Target, a DUF1902 domain-containing protein from Bacteria, possibly one domain of a longer chain: MPNLLFVRAEWDAEAGVWVATSDDVPGLATEAETMEALSAKLDEMIPELLDANGYPDGSEVSFELLARKFSVAHRRTPA
Starting binder, a 75-residue minibinder: MSKTISIEEAVERIEAVIEDSGEDVVEIREDENGILRVKPLGGPPFIFGFSAKDDRPSPKLLRKVLKNLRKALSR

A model of the two together, with the target as the first chain:
Amino acid sequence: MPNLLFVRAEWDAEAGVWVATSDDVPGLATEAETMEALSAKLDEMIPELLDANGYPDGSEVSFELLARKFSVAHRRTPA
Amino acid sequence: MSKTISIEEAVERIEAVIEDSGEDVVEIREDENGILRVKPLGGPPFIFGFSAKDDRPSPKLLRKVLKNLRKALSR
């Protein structure tokens, strides 16, 4: 049983949300407008999904939320 | 253009994937926290939990849900 679970968040600019999934928590998929709201959802969903899918009960579950967002920043060229 | 769909449309797409796999859907319901739970009939218990902003899942979220579901049902 892994001691640390990894959750990846990807920014969906079209929808304006972070979309979270995990290879360590099968069936997990959620979204939220902010990383704070996303983390709050994950705090609730991860234990419920692990319990529902038969993972051992009675342990704390640690997870790391890793986010990626590609952006382009434009510098102003001095005239 | 709107890039979200209704939760009802999302449920229809989820049901279609399960039916296409040859399984019957036992339960798709939203719990008190807004988490949709999906339990296909006949396999090991496997519950998907997904939650969408304002009950309108983004297309990217739906694609990831359907991908996870197909993976779970294919074995």

The site on the target has two faces. One is a helix presenting Lys41, Glu44, Met45, Glu48, Leu49, Ala52 and Asn53. The other is a sheet, with Val17, Val19 and Thr21 on one strand, Leu28 to Glu31 on another, and Glu10 and Asp12 nearby. Small apolar patches therefore sit among many acidic side chains.

The starting binder lays its third strand (Phe46 to Gly49) between these faces, and its second helix (Lys60, Leu61, Lys64) along the sheet. Every structure here is a computed model and every outcome a computed prediction, so any of them may be wrong.

Each trial changes the incumbent, the best design so far.

### Trial 1: I47P/L61F

Two swaps are made. The binder's Ile47, in strand 3, touches the target's Ala52 and makes a backbone hydrogen bond to Asn53. Leu61, in helix 2, lies against Val19, Ala29, Thr30 and Glu31.

Predicted affinity falls, and the incumbent stays. The model does not place either new side chain reliably. Proline is a poor fit for a hydrogen-bonded strand, which may contribute, but the two swaps cannot be separated.

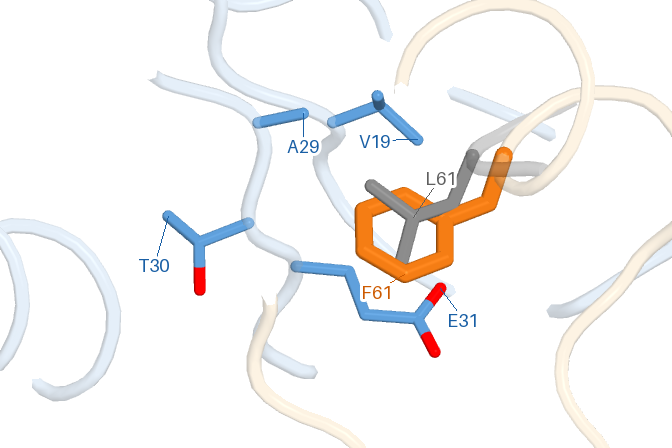
Close-up of L61F, with the old side chain in gray, the new one in orange and the target's Val19, Ala29, Thr30 and Glu31 in blue. These views use one predicted model apiece and draw its polar contacts as dashes; the description keeps to bonds found in a majority of the models.

### Trial 2: K53R

Lys53, in a binder loop, forms a salt bridge with the target's Glu33.

Predicted affinity holds about level, so the incumbent is kept. Arg53 settles on no target residue, and the binder's Phe50 loses its contact with Ala29. The salt bridge at this edge probably adds little.

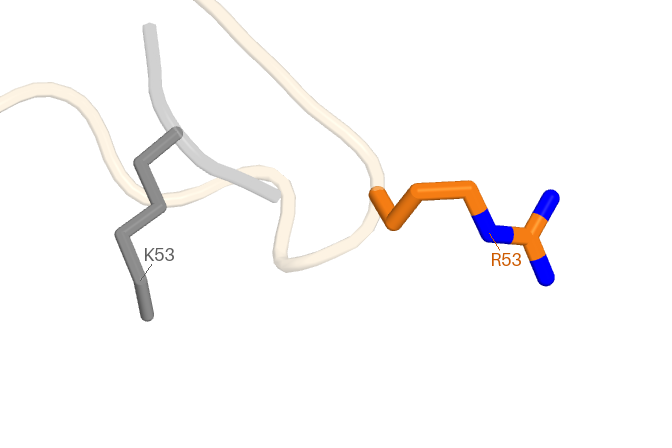
Close-up of K53R, with the old binder laid onto the new pose and no target residue close enough to be drawn.

### Trial 3: F46S

Phe46, in strand 3 of the binder, covers the target's Pro26 and Asn53.

The variant is expected to be a weaker binder, and the incumbent stands. Ser46 has no dependable modelled position. Since this is the only swap, the loss belongs to it: a small polar side chain likely cannot replace the apolar surface of phenylalanine.

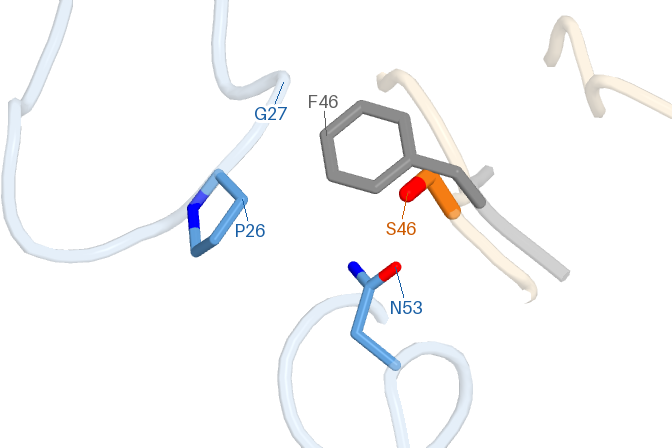
Close-up of F46S, with the target's Pro26, Gly27 and Asn53.

### Trial 4: F50L/S58F

Both swaps are in binder loops. Phe50 rests on the target's Ala29. Ser58 hydrogen-bonds to Glu31 through both its backbone and its side chain.

Predicted affinity falls by a large margin; nothing is carried forward. The new side chains are not placed with confidence. Phenylalanine cannot make the side-chain hydrogen bond that serine makes to Glu31, a plausible part of the cost, though F50L may share the blame.

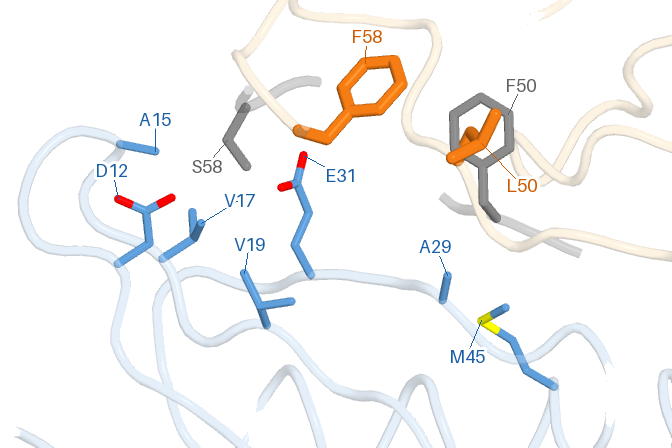
Close-up of S58F and F50L, with the target's Asp12, Ala15, Val17, Val19, Ala29, Glu31 and Met45.

### Trial 5: I35L/S51R/L61A

Ile35, in strand 2, touches the target's Met45. Ser51, in a loop, bonds through its backbone to Ala29, Thr30 and Glu31, hydrogen-bonds to Lys41 and touches Met45. Leu61 again covers Val19, Ala29, Thr30 and Glu31.

This triple is expected to be a weaker binder, leaving the incumbent in place. None of the three new side chains has a trustworthy pose. Arginine beside Lys41 would set two positive charges close together, and alanine is much smaller than leucine; either could hurt, and the trial cannot say which does.

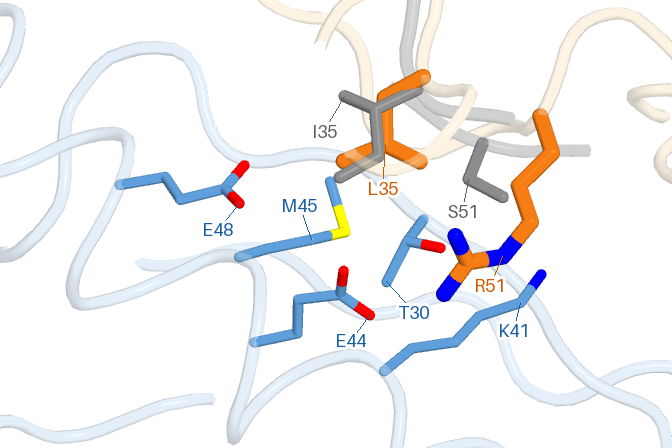
Close-up of S51R and I35L, with the variant laid onto the earlier design's pose and the target's Thr30, Lys41, Glu44, Met45 and Glu48.

### Trial 6: S58F/K60F

Ser58 hydrogen-bonds to the target's Glu31. Lys60, in helix 2, pairs with Glu10 in a salt bridge and lies along Asp12 and Val19.

Predicted affinity falls, and the incumbent remains. The model leaves both phenylalanines uncertain. The pair gives up a polar partner for Glu31 and a positive charge near two acids, a likely but unseparated cost.

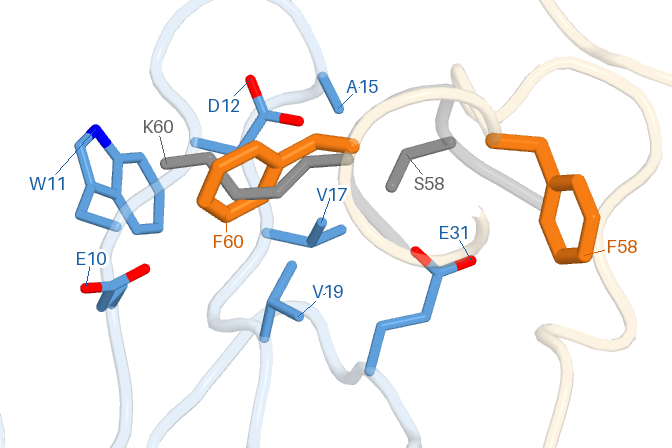
Close-up of K60F and S58F, with the target's Glu10, Trp11, Asp12, Ala15, Val17, Val19 and Glu31.

### Trial 7: I35Y/I47L/P57M

Ile35 touches the target's Met45. Ile47 touches Ala52 and makes a backbone hydrogen bond to Asn53. Pro57, in a loop, only grazes Glu31.

Predicted affinity rises, and all three swaps pass into the new incumbent. Tyr35 now reaches both Met45 and Glu48, Leu47 turns to the target's Leu49, and Met57 stays at the fringe of Glu31. Some contacts disappear: Phe50 leaves Ala29, and Ser51 loses backbone bonds to Ala29 and Thr30. Tyrosine's larger ring, with its polar hydroxyl, may suit the mixed surface at Met45 and Glu48, but the gain belongs to the trio.

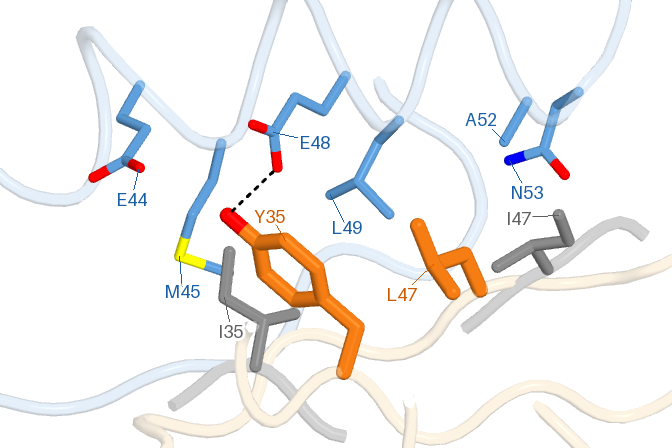
Close-up of I47L and I35Y, with the target's Glu44, Met45, Glu48, Leu49, Ala52 and Asn53.

### Trial 8: A72E

Ala72, near the end of helix 2, has no steady contact with the target.

The variant is expected to be a stronger binder and becomes the incumbent. Glu72 now lies against the target's Pro26. Elsewhere, Asn33 hydrogen-bonds to Glu44, Tyr35 touches Glu44, and Arg37 forms a salt bridge with Glu48. The swap alone earns the gain, but one contact with a proline hardly explains it; the distant changes may matter too.

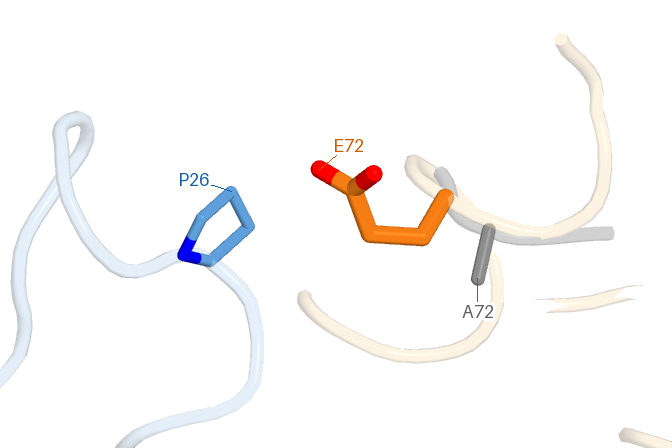
Close-up of A72E, with the target's Pro26.

### Trial 9: P45V/A52K

Pro45, in the loop before strand 3, touches the target's Ala52 and Asn53. The binder's own Ala52, in another loop, contacts nothing steadily.

Predicted affinity rises again, and both swaps are carried forward. Val45 meets the target's Leu49 and Ala52 and adds a backbone hydrogen bond to Asn53. Lys52 still has no steady partner, and Asn33 loses its hydrogen bond to Glu44. An apolar valine suits Leu49 and Ala52, which probably helps, though A52K is not tested apart.

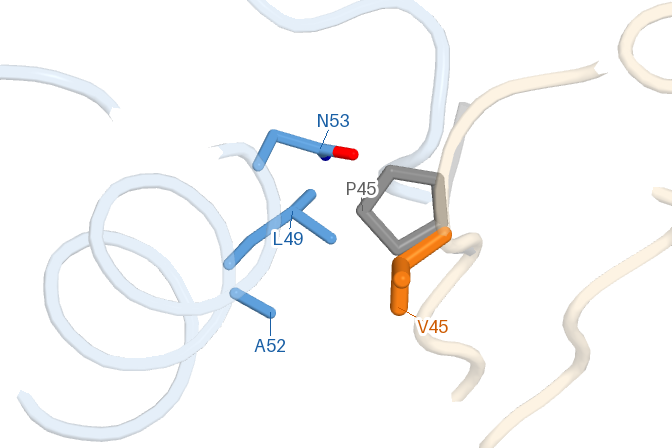
Close-up of P45V, with the target's Leu49, Ala52 and Asn53.

### Trial 10: V45M/L61K

Val45 holds the target's Leu49 and Ala52, with its backbone bonded to Asn53. Leu61 covers Val19, Ala29, Thr30 and Glu31.

Predicted affinity drops sharply, so the incumbent is unchanged. Met45 keeps every contact valine had. Lys61 keeps only Glu31, now through a salt bridge. Phe50 loses a backbone hydrogen bond to Lys41, Lys60 loses contact with Glu10, and Asn68 loses its bond to the backbone of Leu28. The new charge pair probably fails to repay the apolar contact lost at Val19 and Ala29, though the swaps came together.

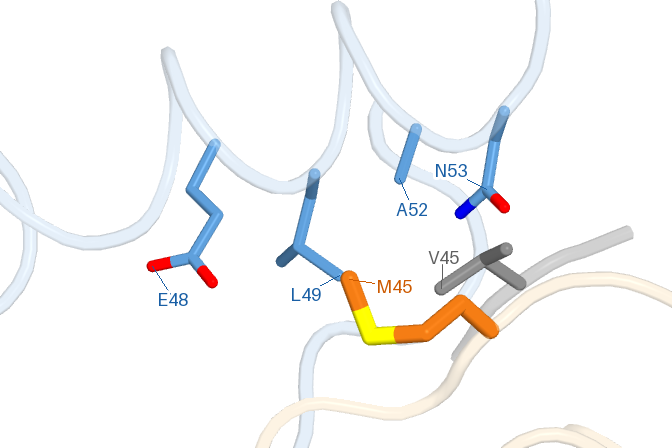
Close-up of V45M, with the target's Glu48, Leu49, Ala52 and Asn53.

### Trial 11: L47P/S51R/L61K

Leu47 now shares backbone hydrogen bonds with the target's Gly27 and Ala29 and touches Met45, Glu48 and Leu49. Ser51 is only just within reach of Glu31. Leu61 keeps its four neighbors.

The triple is expected to be a far weaker binder and is dropped. No new side chain is placed reliably. Proline probably disrupts the backbone pairing at position 47, but its share of the loss is unknown.

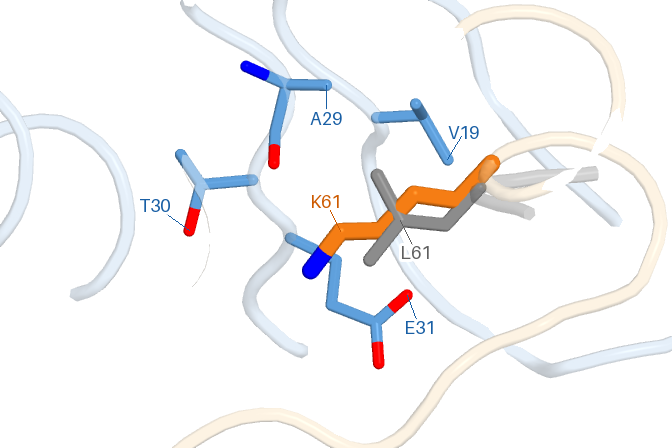
Close-up of L61K, with the target's Val19, Ala29, Thr30 and Glu31.

### Trial 12: K3Y/D31E/F50Y

Lys3, in a loop, lightly meets the target's Glu14. The binder's Asp31, in strand 1, sits near Glu48, like charge beside like. Phe50 makes a backbone hydrogen bond to Lys41.

Predicted affinity is essentially unmoved, and the incumbent stays. Tyr3 has no steady contact, and the binder's new Glu31 still faces Glu48 with the same charge. Tyr50 just reaches the target's Glu31 and Lys41, while Gly49 gains backbone hydrogen bonding with that Glu31. D31E leaves the charge clash as it was, in keeping with the flat result.

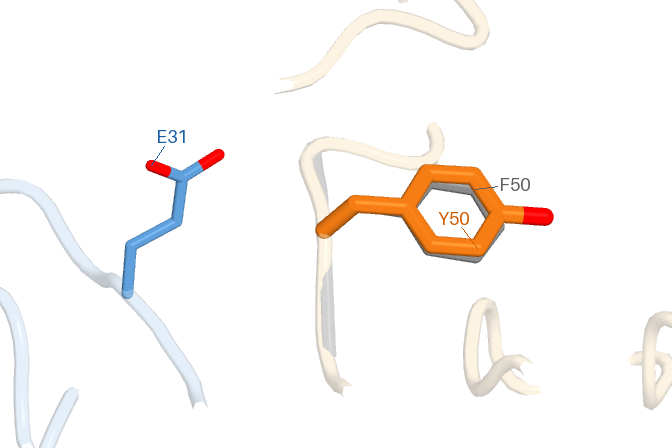
Close-up of F50Y, with the target's Glu31.

### Trial 13: L61H

Leu61 is swapped alone, from its place over Val19, Ala29, Thr30 and Glu31.

The variant is expected to be a weaker binder, and the incumbent holds. His61 keeps all four neighbors and even adds hydrogen bonds to Glu31 and to the backbone of Ala29 and Thr30. Asn68 loses its bond to the backbone of Leu28. The added bonds do not rescue the design; a polar ring may simply suit Val19 and Ala29 less well than leucine.

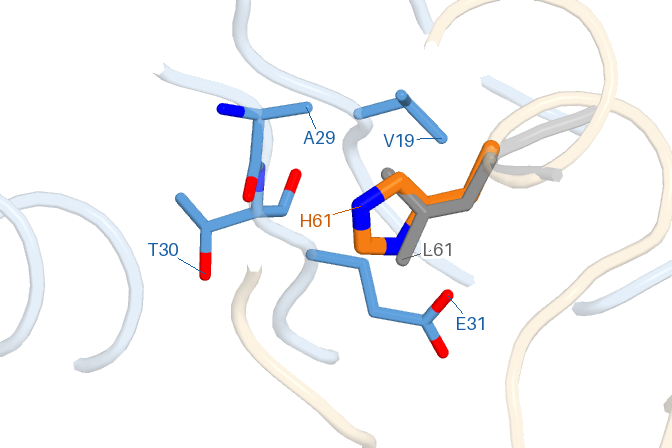
Close-up of L61H, with the target's Val19, Ala29, Thr30 and Glu31.

### Trial 14: R56K/L61F

Arg56, in a loop, makes slight contact with the target's Glu31. Leu61 covers its usual four residues.

Predicted affinity falls, and neither swap is kept. Lys56 has no steady contact. Phe61 touches the same four residues as leucine, and Gly49 gains backbone bonds to Thr30 and Glu31, yet Lys60 loses contact with Glu10 and Val19. The bulkier ring may crowd its neighbor Lys60.

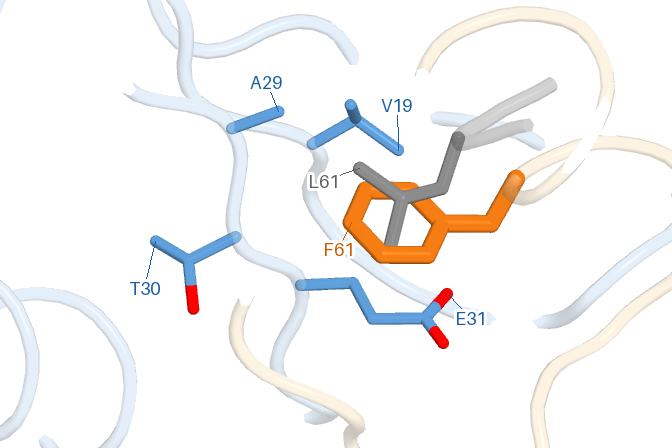
Close-up of L61F, with the target's Val19, Ala29, Thr30 and Glu31.

### Trial 15: N33Y/F46I/L61M

Asn33, in a loop, lightly meets the target's Glu44 and Glu48. Phe46 now lies on Gly27. Leu61 is as before.

Predicted affinity falls steeply; the incumbent survives. Tyr33 settles on Glu44 and Ile46 stays on Gly27, but Met61 no longer touches Ala29. Val45 loses Leu49, and Lys60 loses Glu10. Gly49 gains backbone bonds to Thr30 and Lys41, while Phe50 loses its own to Lys41. The losses fit the result without showing which swap causes them.

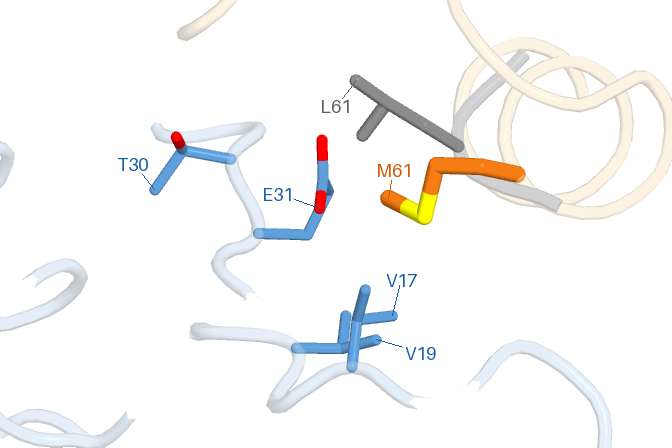
Close-up of L61M, with the old binder laid onto the new pose and the target's Val17, Val19, Thr30 and Glu31.

### Trial 16: F46Y/F48Y/G49L

All three swaps fall in strand 3. Phe46 touches the target's Gly27, Phe48 touches Ala29, and Gly49 shares backbone hydrogen bonding with Ala29.

The triple is expected to be a much weaker binder, so it goes no further. Tyr46 moves to Ala52 and Tyr48 to Met45 and Leu49, while the binder's Leu49 has no steady contact. Tyr35 loses Glu44 and Met45. Leucine's bulk where glycine sat may disturb the strand, though the tyrosines could be equally responsible.

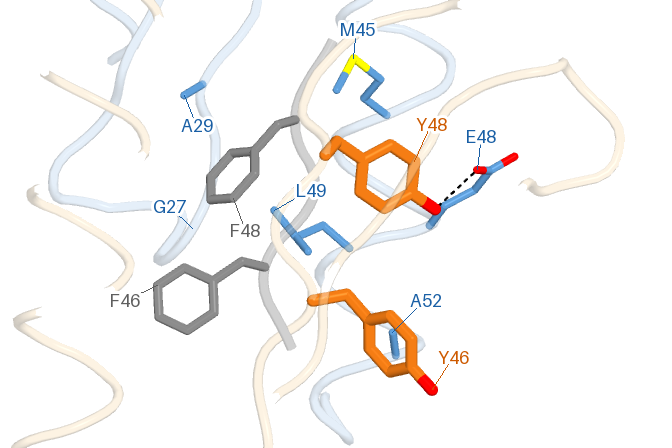
Close-up of F48Y and F46Y, with the target's Gly27, Ala29, Met45, Glu48, Leu49 and Ala52.

### Trial 17: S21Y/N68I

Ser21, in helix 1, has no steady contact with the target. Asn68, in helix 2, hydrogen-bonds to the backbone of Pro26 and Leu28.

Predicted affinity rises, and both swaps enter the incumbent. Ile68 gives up those hydrogen bonds and lies against Gly27; Tyr21 still touches nothing steadily. Apolar contact at position 68 may be worth more than the bonds it replaces, but S21Y could also contribute from outside the interface.

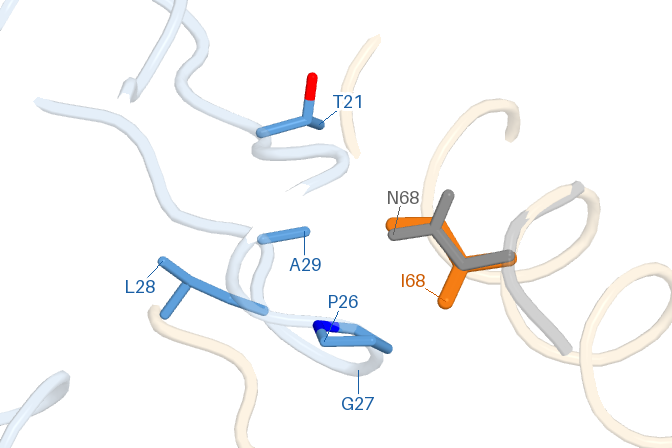
Close-up of N68I, with the target's Thr21, Pro26, Gly27, Leu28 and Ala29.

### Trial 18: K60A

Lys60 forms a salt bridge with the target's Glu10 and lies along Asp12 and Val19.

Predicted affinity stays about where it was, and the incumbent is retained. Ala60 touches only Asp12, and Leu61 loses Val19. In return, Arg63 forms a salt bridge with Asp12 and Ile68 reaches Thr21. The new charge pair may offset the one removed.

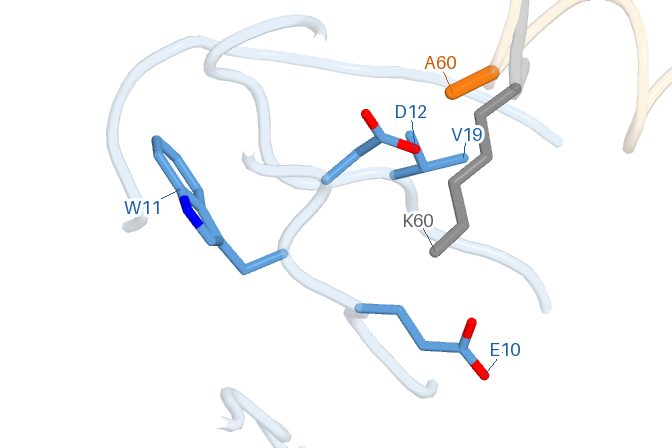
Close-up of K60A, with the target's Glu10, Trp11, Asp12 and Val19.

### Trial 19: F46T/M57F

Phe46 touches the target's Gly27. Met57 lies at the edge of Glu31.

The pair is expected to be a far weaker binder, and the incumbent stands. Thr46 still meets Gly27 and Phe57 still grazes Glu31, but Val45 loses Leu49. Threonine is smaller and more polar than phenylalanine, which probably weakens this apolar patch, though M57F is not excluded.

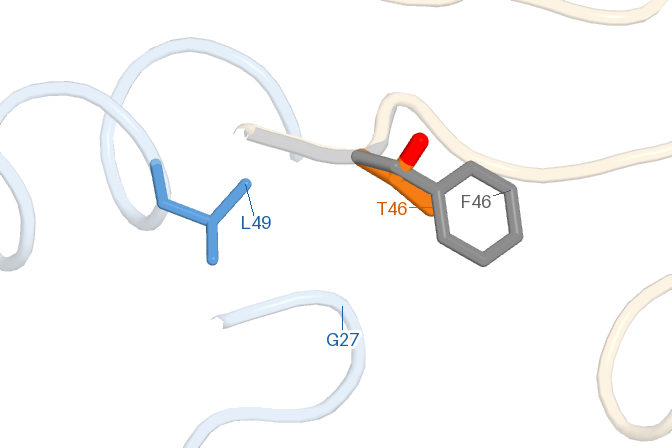
Close-up of F46T, with the target's Gly27 and Leu49.

### The best design

The best design is the one from trial 17, predicted to bind far more strongly than the start. It carries S21Y, I35Y, P45V, I47L, A52K, P57M, N68I and A72E.

Final binder: MSKTISIEEAVERIEAVIEDYGEDVVEIREDENGYLRVKPLGGPVFLFGFSKKDDRMSPKLLRKVLKILRKELSR

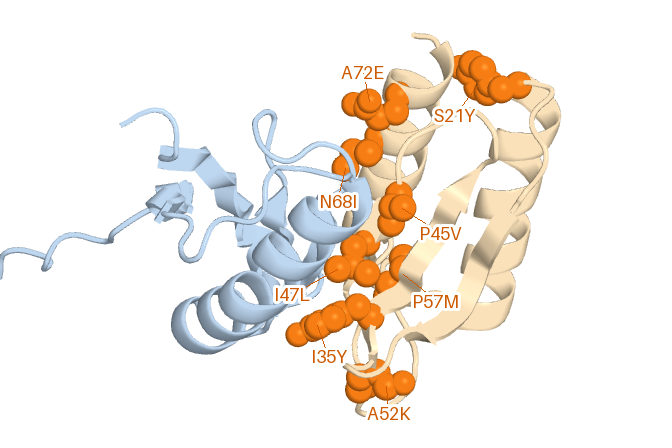
The whole final complex, with the target in pale blue, the binder in pale orange and the side chains that differ from the start as orange spheres.

### What this target wants from a binder

The predictions favor an apolar core flanked by polar and positive side chains.

Leucine at 61 is the clearest preference. It covers Val19, Ala29, Thr30 and Glu31, and every design replacing it, with Ala, Phe, His, Lys or Met, is predicted weaker. Only histidine was tried alone.

Strand 3 wants phenylalanine at 46: serine alone weakens the design, and Ile, Tyr and Thr fail in company. Leucine at 47 and valine at 45 suit the target's Leu49, though both arrived with other swaps. Proline at 47 appears only in losing designs. Phe48 and Gly49 are best left alone, on the evidence of one combined trial.

Tyrosine at 35 suits the surface around Glu44 and Met45, and isoleucine at 68 suits Gly27; both came in winning groups. Glutamate at 72 helps by itself, for reasons the contacts leave unclear.

Near the acids, Ser58 answers Glu31, and phenylalanine there loses both times, always with a partner swap. Lys64 pairs with Glu10 and Lys71 with Asp23, sensible charge matches that were never tested. Single salt bridges can be dispensable: K60A and K53R each change little.

The predictions advise against trading apolar contact for a new hydrogen bond or charge pair at position 61, and against proline within the pairing strand. Keeping a contact is not enough either, since several weaker variants touch the same residues as the side chains they replace.